# A helical minibinder against a bacterial RNA methyltransferase

A phenylalanine sits on a helix of this bacterial RNA methyltransferase, with an isoleucine and a leucine nearby and acidic residues around them. A 72-residue minibinder faces the site with its second and third helices. Every structure and binding effect described here is a computational prediction, not a measurement.

Target sequence: MRKLKITEIQRLSVETFRQFNKLPIVVLLDDIRSMNNVGSILRTADAFRLEAVLLCGITACPPHPDIHKTALGAEDSVCWEKITDPHEAVFRYIEKGYRICALEQAEGSLLLQDLNAQRGKGYVLILGNEVFGVKQSLIDLCDCCLEIPQFGTKHSLNVSVAAGMAIWQMAVPLLPSLAY

Starting binder: MRALIDELAERLDESDPKEALEIAIRLRALYRRLRRRRRRRGGDGDEDEELIERIRRIIRRFYRRVFRRRRR

Each design is compared with the template, the best binder so far, and its mutations are dropped unless stated otherwise. Residues numbered up to 72 belong to the binder, and all higher numbers to the target.

## The Phe91 patch and its surroundings

Design 1 is Arg28→Asn + Tyr63→Ser + Phe67→His. Arg28 lies against Ile94 and Leu141 and forms a salt bridge with Asp143. Tyr63 covers Phe91, Arg92 and Glu95, and Phe67 meets His87, Glu88 and Phe91. There is reason to expect that these mutations make binding much weaker. No reliable complex emerges, probably because smaller, polar side chains leave the hydrophobic patch uncovered.

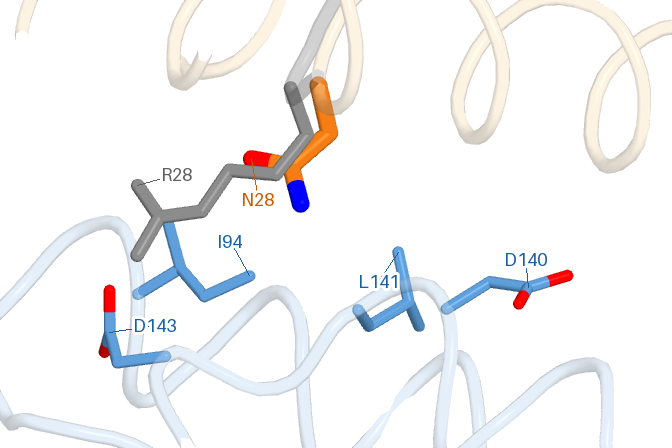
Arg28→Asn near target Ile94, Leu141 and Asp143, with the old side chain gray, the new one orange and target residues blue. Each close-up shows one of several predicted models, with close polar atoms joined by dashes; the description keeps to bonds found in a majority of the models.

Design 2, Ala24→Phe + Arg28→Lys, enlarges an alanine that touches Phe91 and replaces the arginine paired with Asp143. Relative to the template, it seems to disfavor complex formation strongly. Its placement is uncertain. A ring may not fit where a methyl group meets Phe91, though the lysine could also contribute.

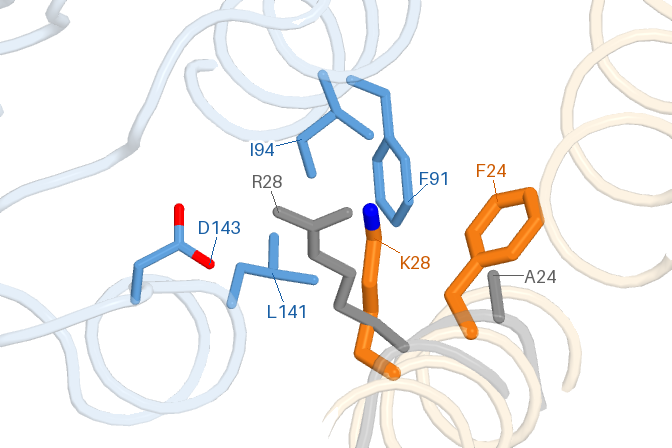
Ala24→Phe + Arg28→Lys, overlaid on the template's pose, with target Phe91, Ile94 and Asp143.

Design 3, Leu21→Ala + Phe62→His, changes two neighbors of Phe91, of which Leu21 also reaches His87. This binder should bind far less avidly than the template. The model cannot place it dependably, perhaps because both mutations remove nonpolar surface around the target's ring.

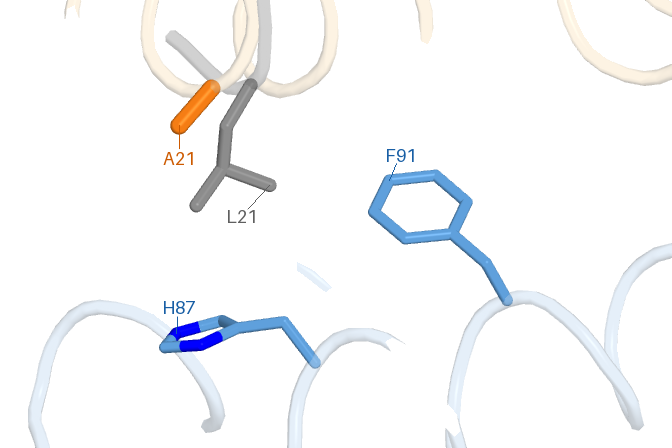
Leu21→Ala, overlaid on the template's pose, with target His87 and Phe91.

## The rims at Asp140 and Asp85

Design 4 is Arg32→Lys + Phe67→Tyr. Arg32 hydrogen-bonds to the backbone of Asp140 and Cys142 and touches Asp143, while Phe67 rests on His87, Glu88 and Phe91. Engineered into the template, the pair is predicted to tighten binding. Lys32 keeps the backbone bonds, and Tyr67 lies against Glu88 and hydrogen-bonds to Asp85. The added hydroxyl plausibly suits this acidic rim, although the lysine may share the credit. Both mutations enter the template.

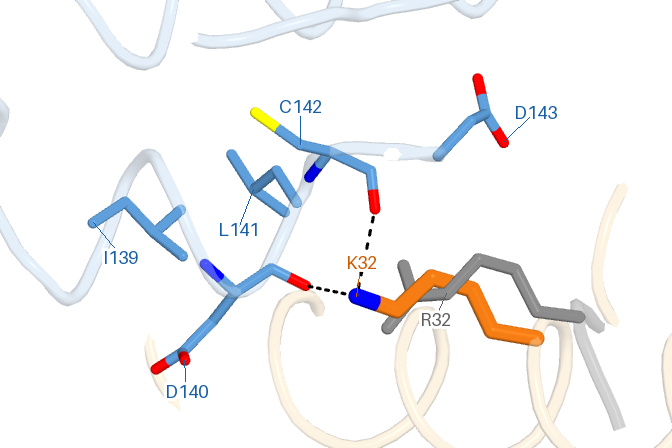
Arg32→Lys beside target Asp140, Cys142 and Asp143.

Consider design 5, Arg28→Leu + Arg71→Lys. In this template Arg28 adds a bond to the Leu141 backbone to its earlier contacts, while Arg71, in the terminal loop, has no steady partner. Predicted affinity is sharply lowered, and no clear binding mode remains. Leucine gives up the polar bonds and may be too short to compensate with nonpolar contact.

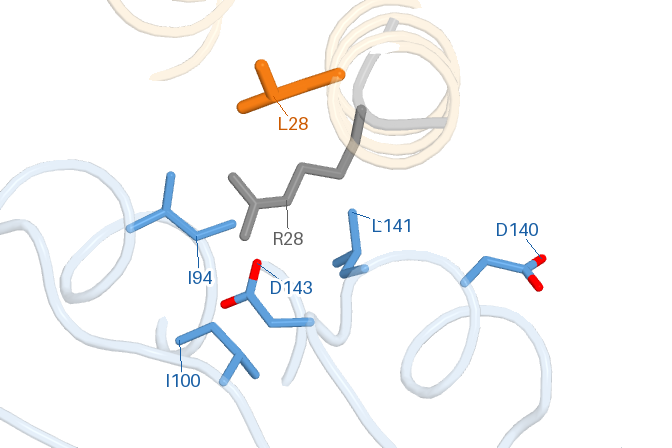
Arg28→Leu, overlaid on the template's pose, with target Ile94, Leu141 and Asp143.

Design 6 is Ile59→Val + Tyr63→Phe + Tyr67→Ala. Ile59 touches Phe91, Tyr63 now spans Phe91 and Arg92, and Tyr67 bonds to Asp85. These mutations are expected to make binding much weaker. The complex is poorly defined, possibly because all three trim helix 3's binding face and alanine cannot bond to Asp85.

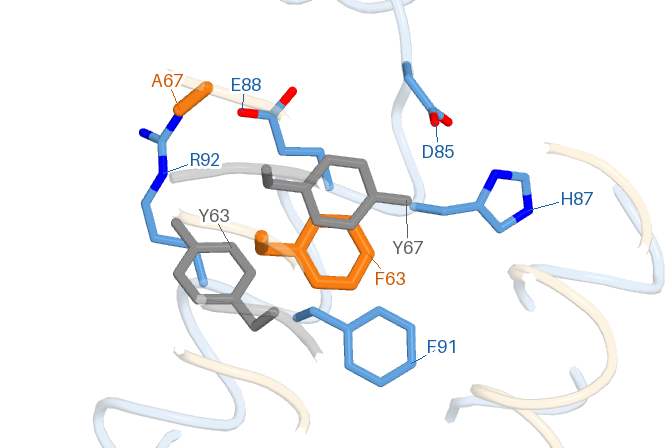
Tyr63→Phe + Tyr67→Ala with target Asp85, Glu88, Phe91 and Arg92.

Design 7, Ile25→Val + Arg71→Tyr, shortens the residue resting on Asp140 and Leu141 and alters the unengaged loop position. It seems to disfavor complex formation strongly. Val25 reaches only Leu141, and Tyr71 finds no lasting partner. Tyr63 gains contact with Glu95, and Arg64 forms a salt bridge to it. Looser packing at 25 may matter, but the contacts hardly explain so large a loss.

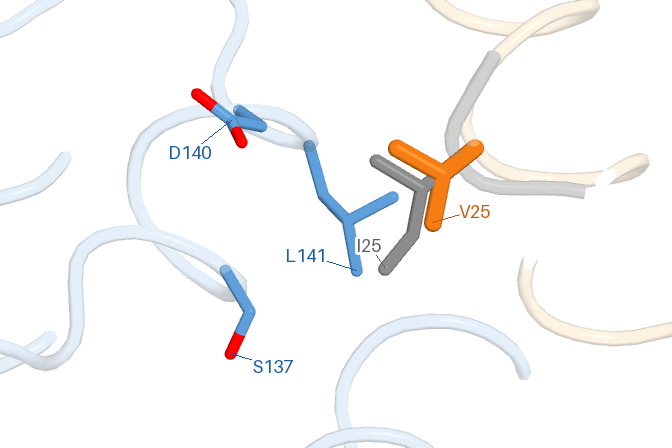
Ile25→Val with target Ser137, Asp140 and Leu141.

Design 8 is Lys32→Arg + Arg60→Ala + Tyr67→Trp. The original residues bond to the Asp140 and Cys142 backbone, to Glu95 and to Asp85, respectively. This binder should bind far less avidly. Arg32 keeps the backbone bonds, Ala60 touches Glu95 without a salt bridge, and Trp67 covers His87, Glu88 and Phe91 but misses Asp85. Tyr63 and Arg64 again engage Glu95, apparently without making up for the lost polar bonds.

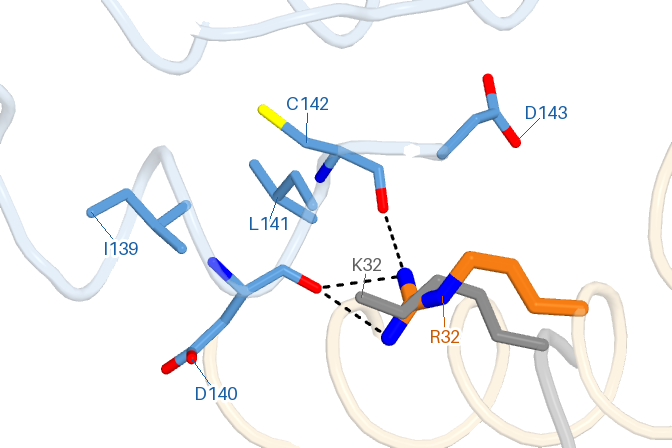
Lys32→Arg beside target Asp140, Cys142 and Asp143.

## The side chains around Phe91

Design 9, Phe62→His + Tyr63→Ala, replaces both aromatic residues on Phe91, including the one that extends to Arg92. The pair is predicted to loosen binding greatly. No trustworthy arrangement results, as might follow from stripping the aromatic cover off Phe91.

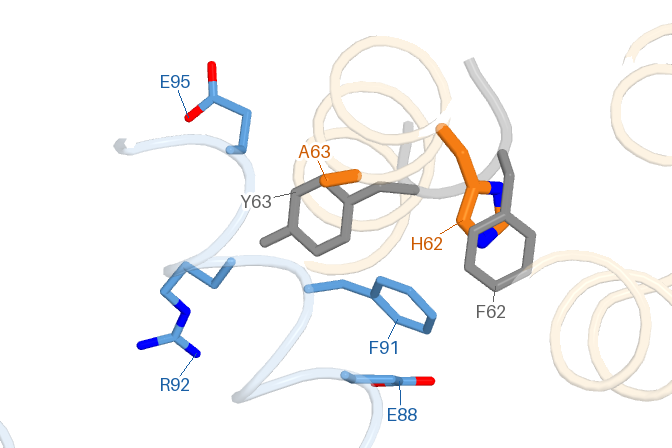
Phe62→His + Tyr63→Ala with target Phe91 and Arg92.

Consider design 10, Ala24→Glu + Tyr63→Phe + Arg71→Leu, which changes two Phe91 contacts and the loop arginine. Computed affinity is much lower, and the binder's position is unresolved. Glutamate at 24 would put a larger, charged group against a nonpolar ring on an acidic surface, so the missing Tyr63 hydroxyl need not be the cause.

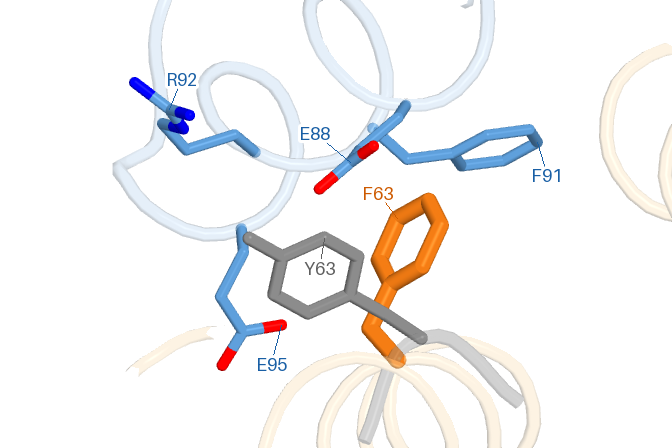
Tyr63→Phe, overlaid on the template's pose, with target Glu88, Phe91 and Arg92.

Design 11 is Arg28→Trp + Ile59→Leu + Tyr63→Glu. Arg28 spans Ile94, Leu141 and Asp143, and the other two touch Phe91. There is reason to expect much weaker binding. No dependable complex forms. Glu63 trades a ring for a negative charge near Glu88 and Glu95, which could mask whatever the other mutations do.

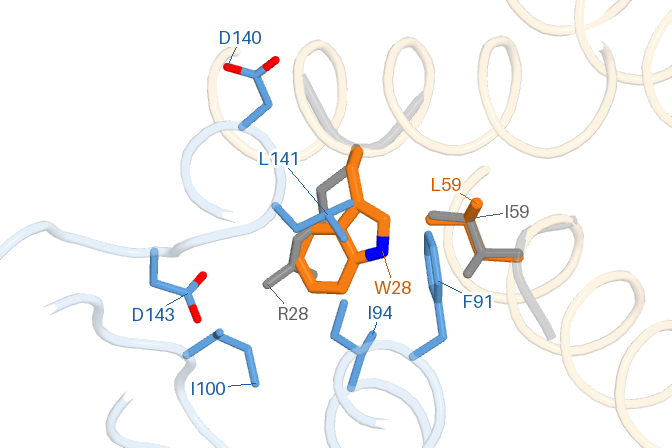
Arg28→Trp + Ile59→Leu, overlaid on the template's pose, with target Phe91, Ile94 and Leu141.

Design 12, Phe62→Asn + Tyr63→Phe, again changes the aromatic pair on Phe91. It seems to disfavor complex formation strongly, and its docking is uncertain. Like histidine, asparagine at 62 probably offers too little hydrophobic surface, though the change at 63 may add to the loss.

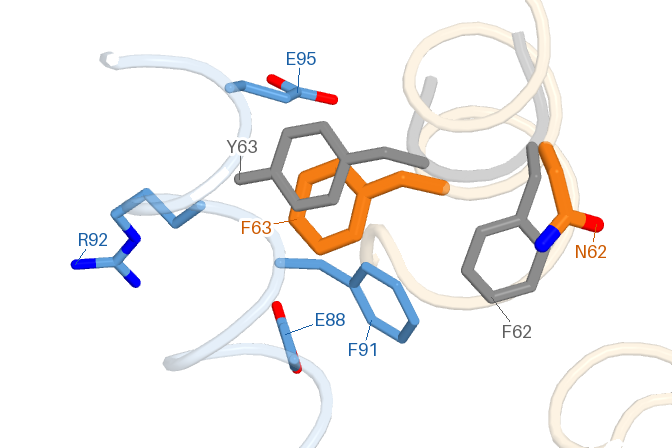
Phe62→Asn + Tyr63→Phe with target Phe91 and Arg92.

## The Glu95 side

Design 13, Ile59→Ser + Arg60→Ile, replaces a Phe91 contact and the salt-bridge partner of Glu95. This binder should bind less avidly than the template. Ser59 only grazes Phe91 and Ile94, and Ile60 meets Glu95 without charge pairing. New salt bridges from Arg35 to Asp143 and Arg64 to Glu95, plus a Tyr63 contact with Glu95, may cushion those losses.

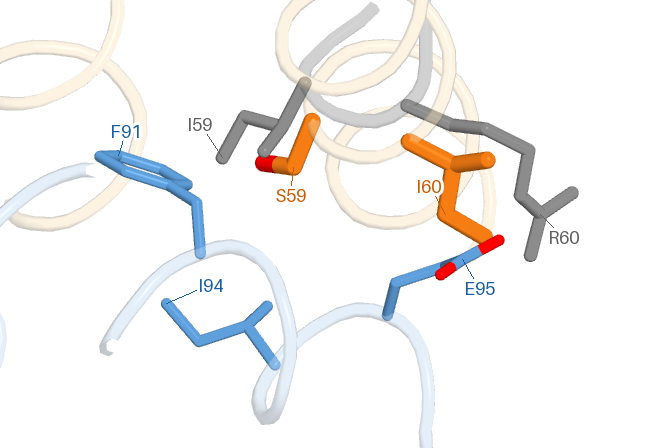
Ile59→Ser + Arg60→Ile with target Phe91, Ile94 and Glu95.

Design 14, Ile59→Trp + Tyr67→Asn, alters the isoleucine on Phe91 and the tyrosine at Asp85 and Glu88. In the model, these mutations loosen binding greatly and leave no well-defined complex. Tryptophan may crowd Phe91, and asparagine is probably too short to reach Asp85.

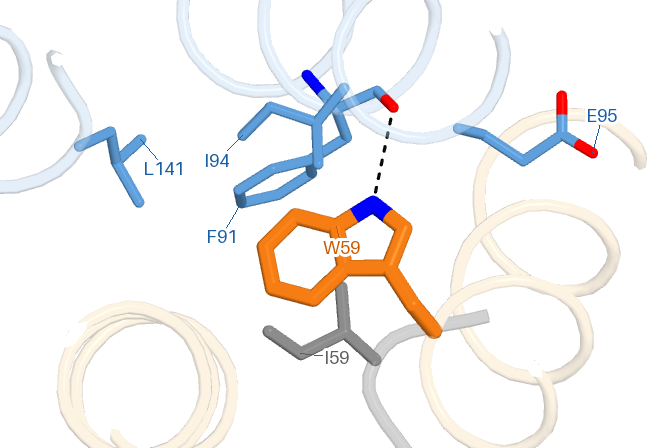
Ile59→Trp with target Phe91, Ile94 and Leu141.

Consider design 15, Arg28→Lys + Arg60→Lys + Arg64→Met. Arg28 and Arg60 pair with Asp143 and Glu95, while Arg64 has no steady contact. Predicted affinity falls steeply. Both lysines keep their salt bridges and Met64 stays unengaged, but the bond from 28 to the Leu141 backbone disappears. That explains little by itself, and suggests that preserving charge pairs is not enough.

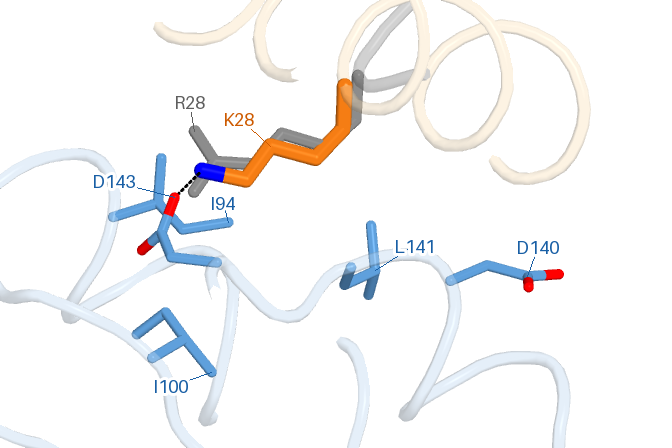
Arg28→Lys with target Ile94, Leu141 and Asp143.

## The Leu141 loop and the outer contacts

Design 16, Lys32→Arg + Tyr67→Met, changes the residues bonded to the Asp140 and Cys142 backbone and to Asp85. It is expected to make binding much weaker. Arg32 bonds only to Cys142, Met67 touches only Glu88, and Tyr63 picks up Glu95. Weakened anchoring at both rims is a likely cause.

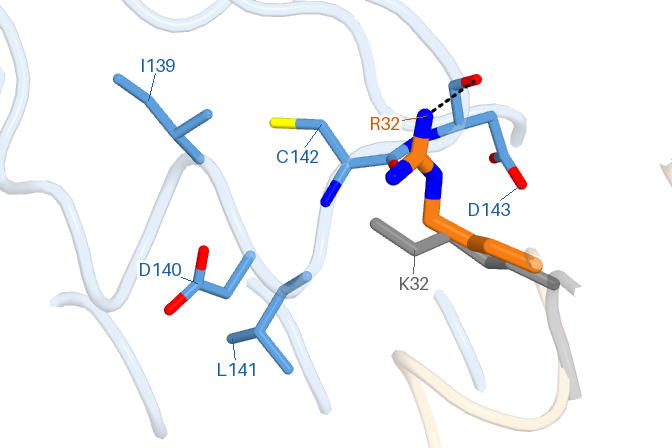
Lys32→Arg with target Asp140, Leu141 and Cys142.

Design 17, Arg60→Lys + Arg71→Phe, replaces the partner of Glu95 and the free loop arginine. It seems to disfavor complex formation. Lys60 touches Glu95 without a salt bridge, and Phe71 makes no steady contact. Lysine keeps that bridge in design 15, so it may simply hold it less reliably than arginine. Losing positive charge at 71 could also matter.

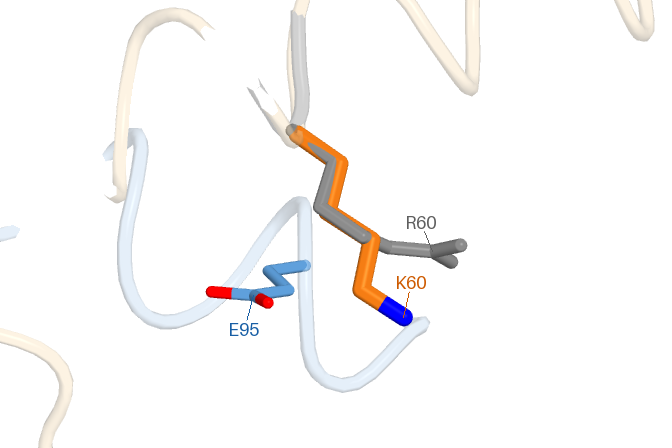
Arg60→Lys beside target Glu95.

Design 18 is Leu12→Val + Arg28→Trp + Ile58→Ala. Leu12, in helix 1, and Ile58, in helix 3, make no steady target contact, whereas Arg28 engages Ile94, Leu141 and Asp143. This binder should bind more avidly than the template. Trp28 lies on Ile94 and Leu141 without arginine's polar bonds. Tyr63 gains contact with Glu88, Tyr67 now also rests against Asp85, and Leu21 leaves Phe91. The broad indole may cover the nonpolar pair better than asparagine, lysine or leucine can, and unlike in design 11, Ile59 and Tyr63 are intact. Val12 and Ala58 stay off the target but could help indirectly. All three mutations are kept.

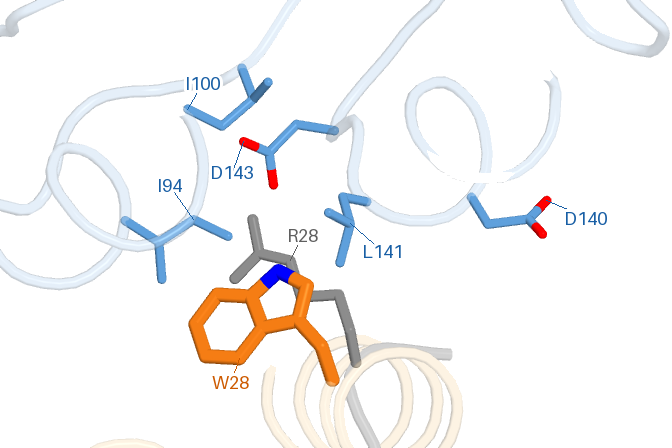
Arg28→Trp with target Ile94, Leu141 and Asp143.

## The interface as a whole

Design 18 is the best overall, with a confidently modelled interface and far better predicted binding than the start. It carries Leu12→Val + Arg28→Trp + Arg32→Lys + Ile58→Ala + Phe67→Tyr.

Final binder: MRALIDELAERVDESDPKEALEIAIRLWALYKRLRRRRRRRGGDGDEDEELIERIRRAIRRFYRRVYRRRRR

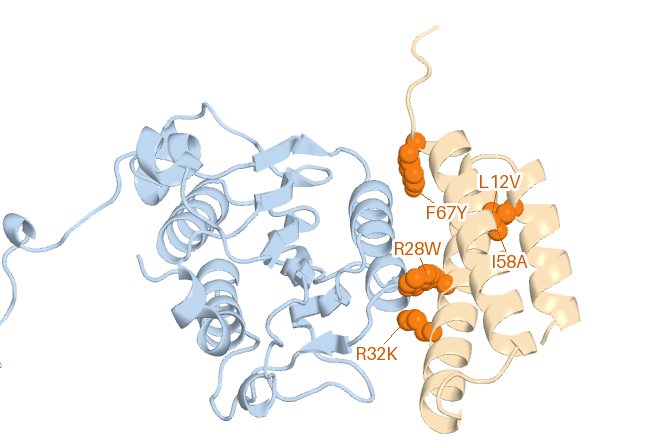
The final complex, with the target pale blue, the binder pale orange and side chains that differ from the start as orange spheres.

No mutation is tested alone, so the preferences at each position are inferences. The predictions favor a close-fitting hydrophobic cover for the target's Phe91, made of a small Ala24, a branched Ile59 and aromatic Phe62 and Tyr63. Beside it, Leu21 meets His87, Ile25 meets Ser137, Asp140 and Leu141, and a broad Trp28 covers Ile94 and Leu141.

At the rims, they favor polar anchors: Lys32 for the Asp140 and Cys142 backbone, Tyr67 for Asp85, and Arg60 for Glu95, joined in the final model by Arg56. They weigh against crowding Phe91, surrounding it with polar or acidic side chains, shortening its hydrophobic partners, or giving up the tyrosine that reaches Asp85.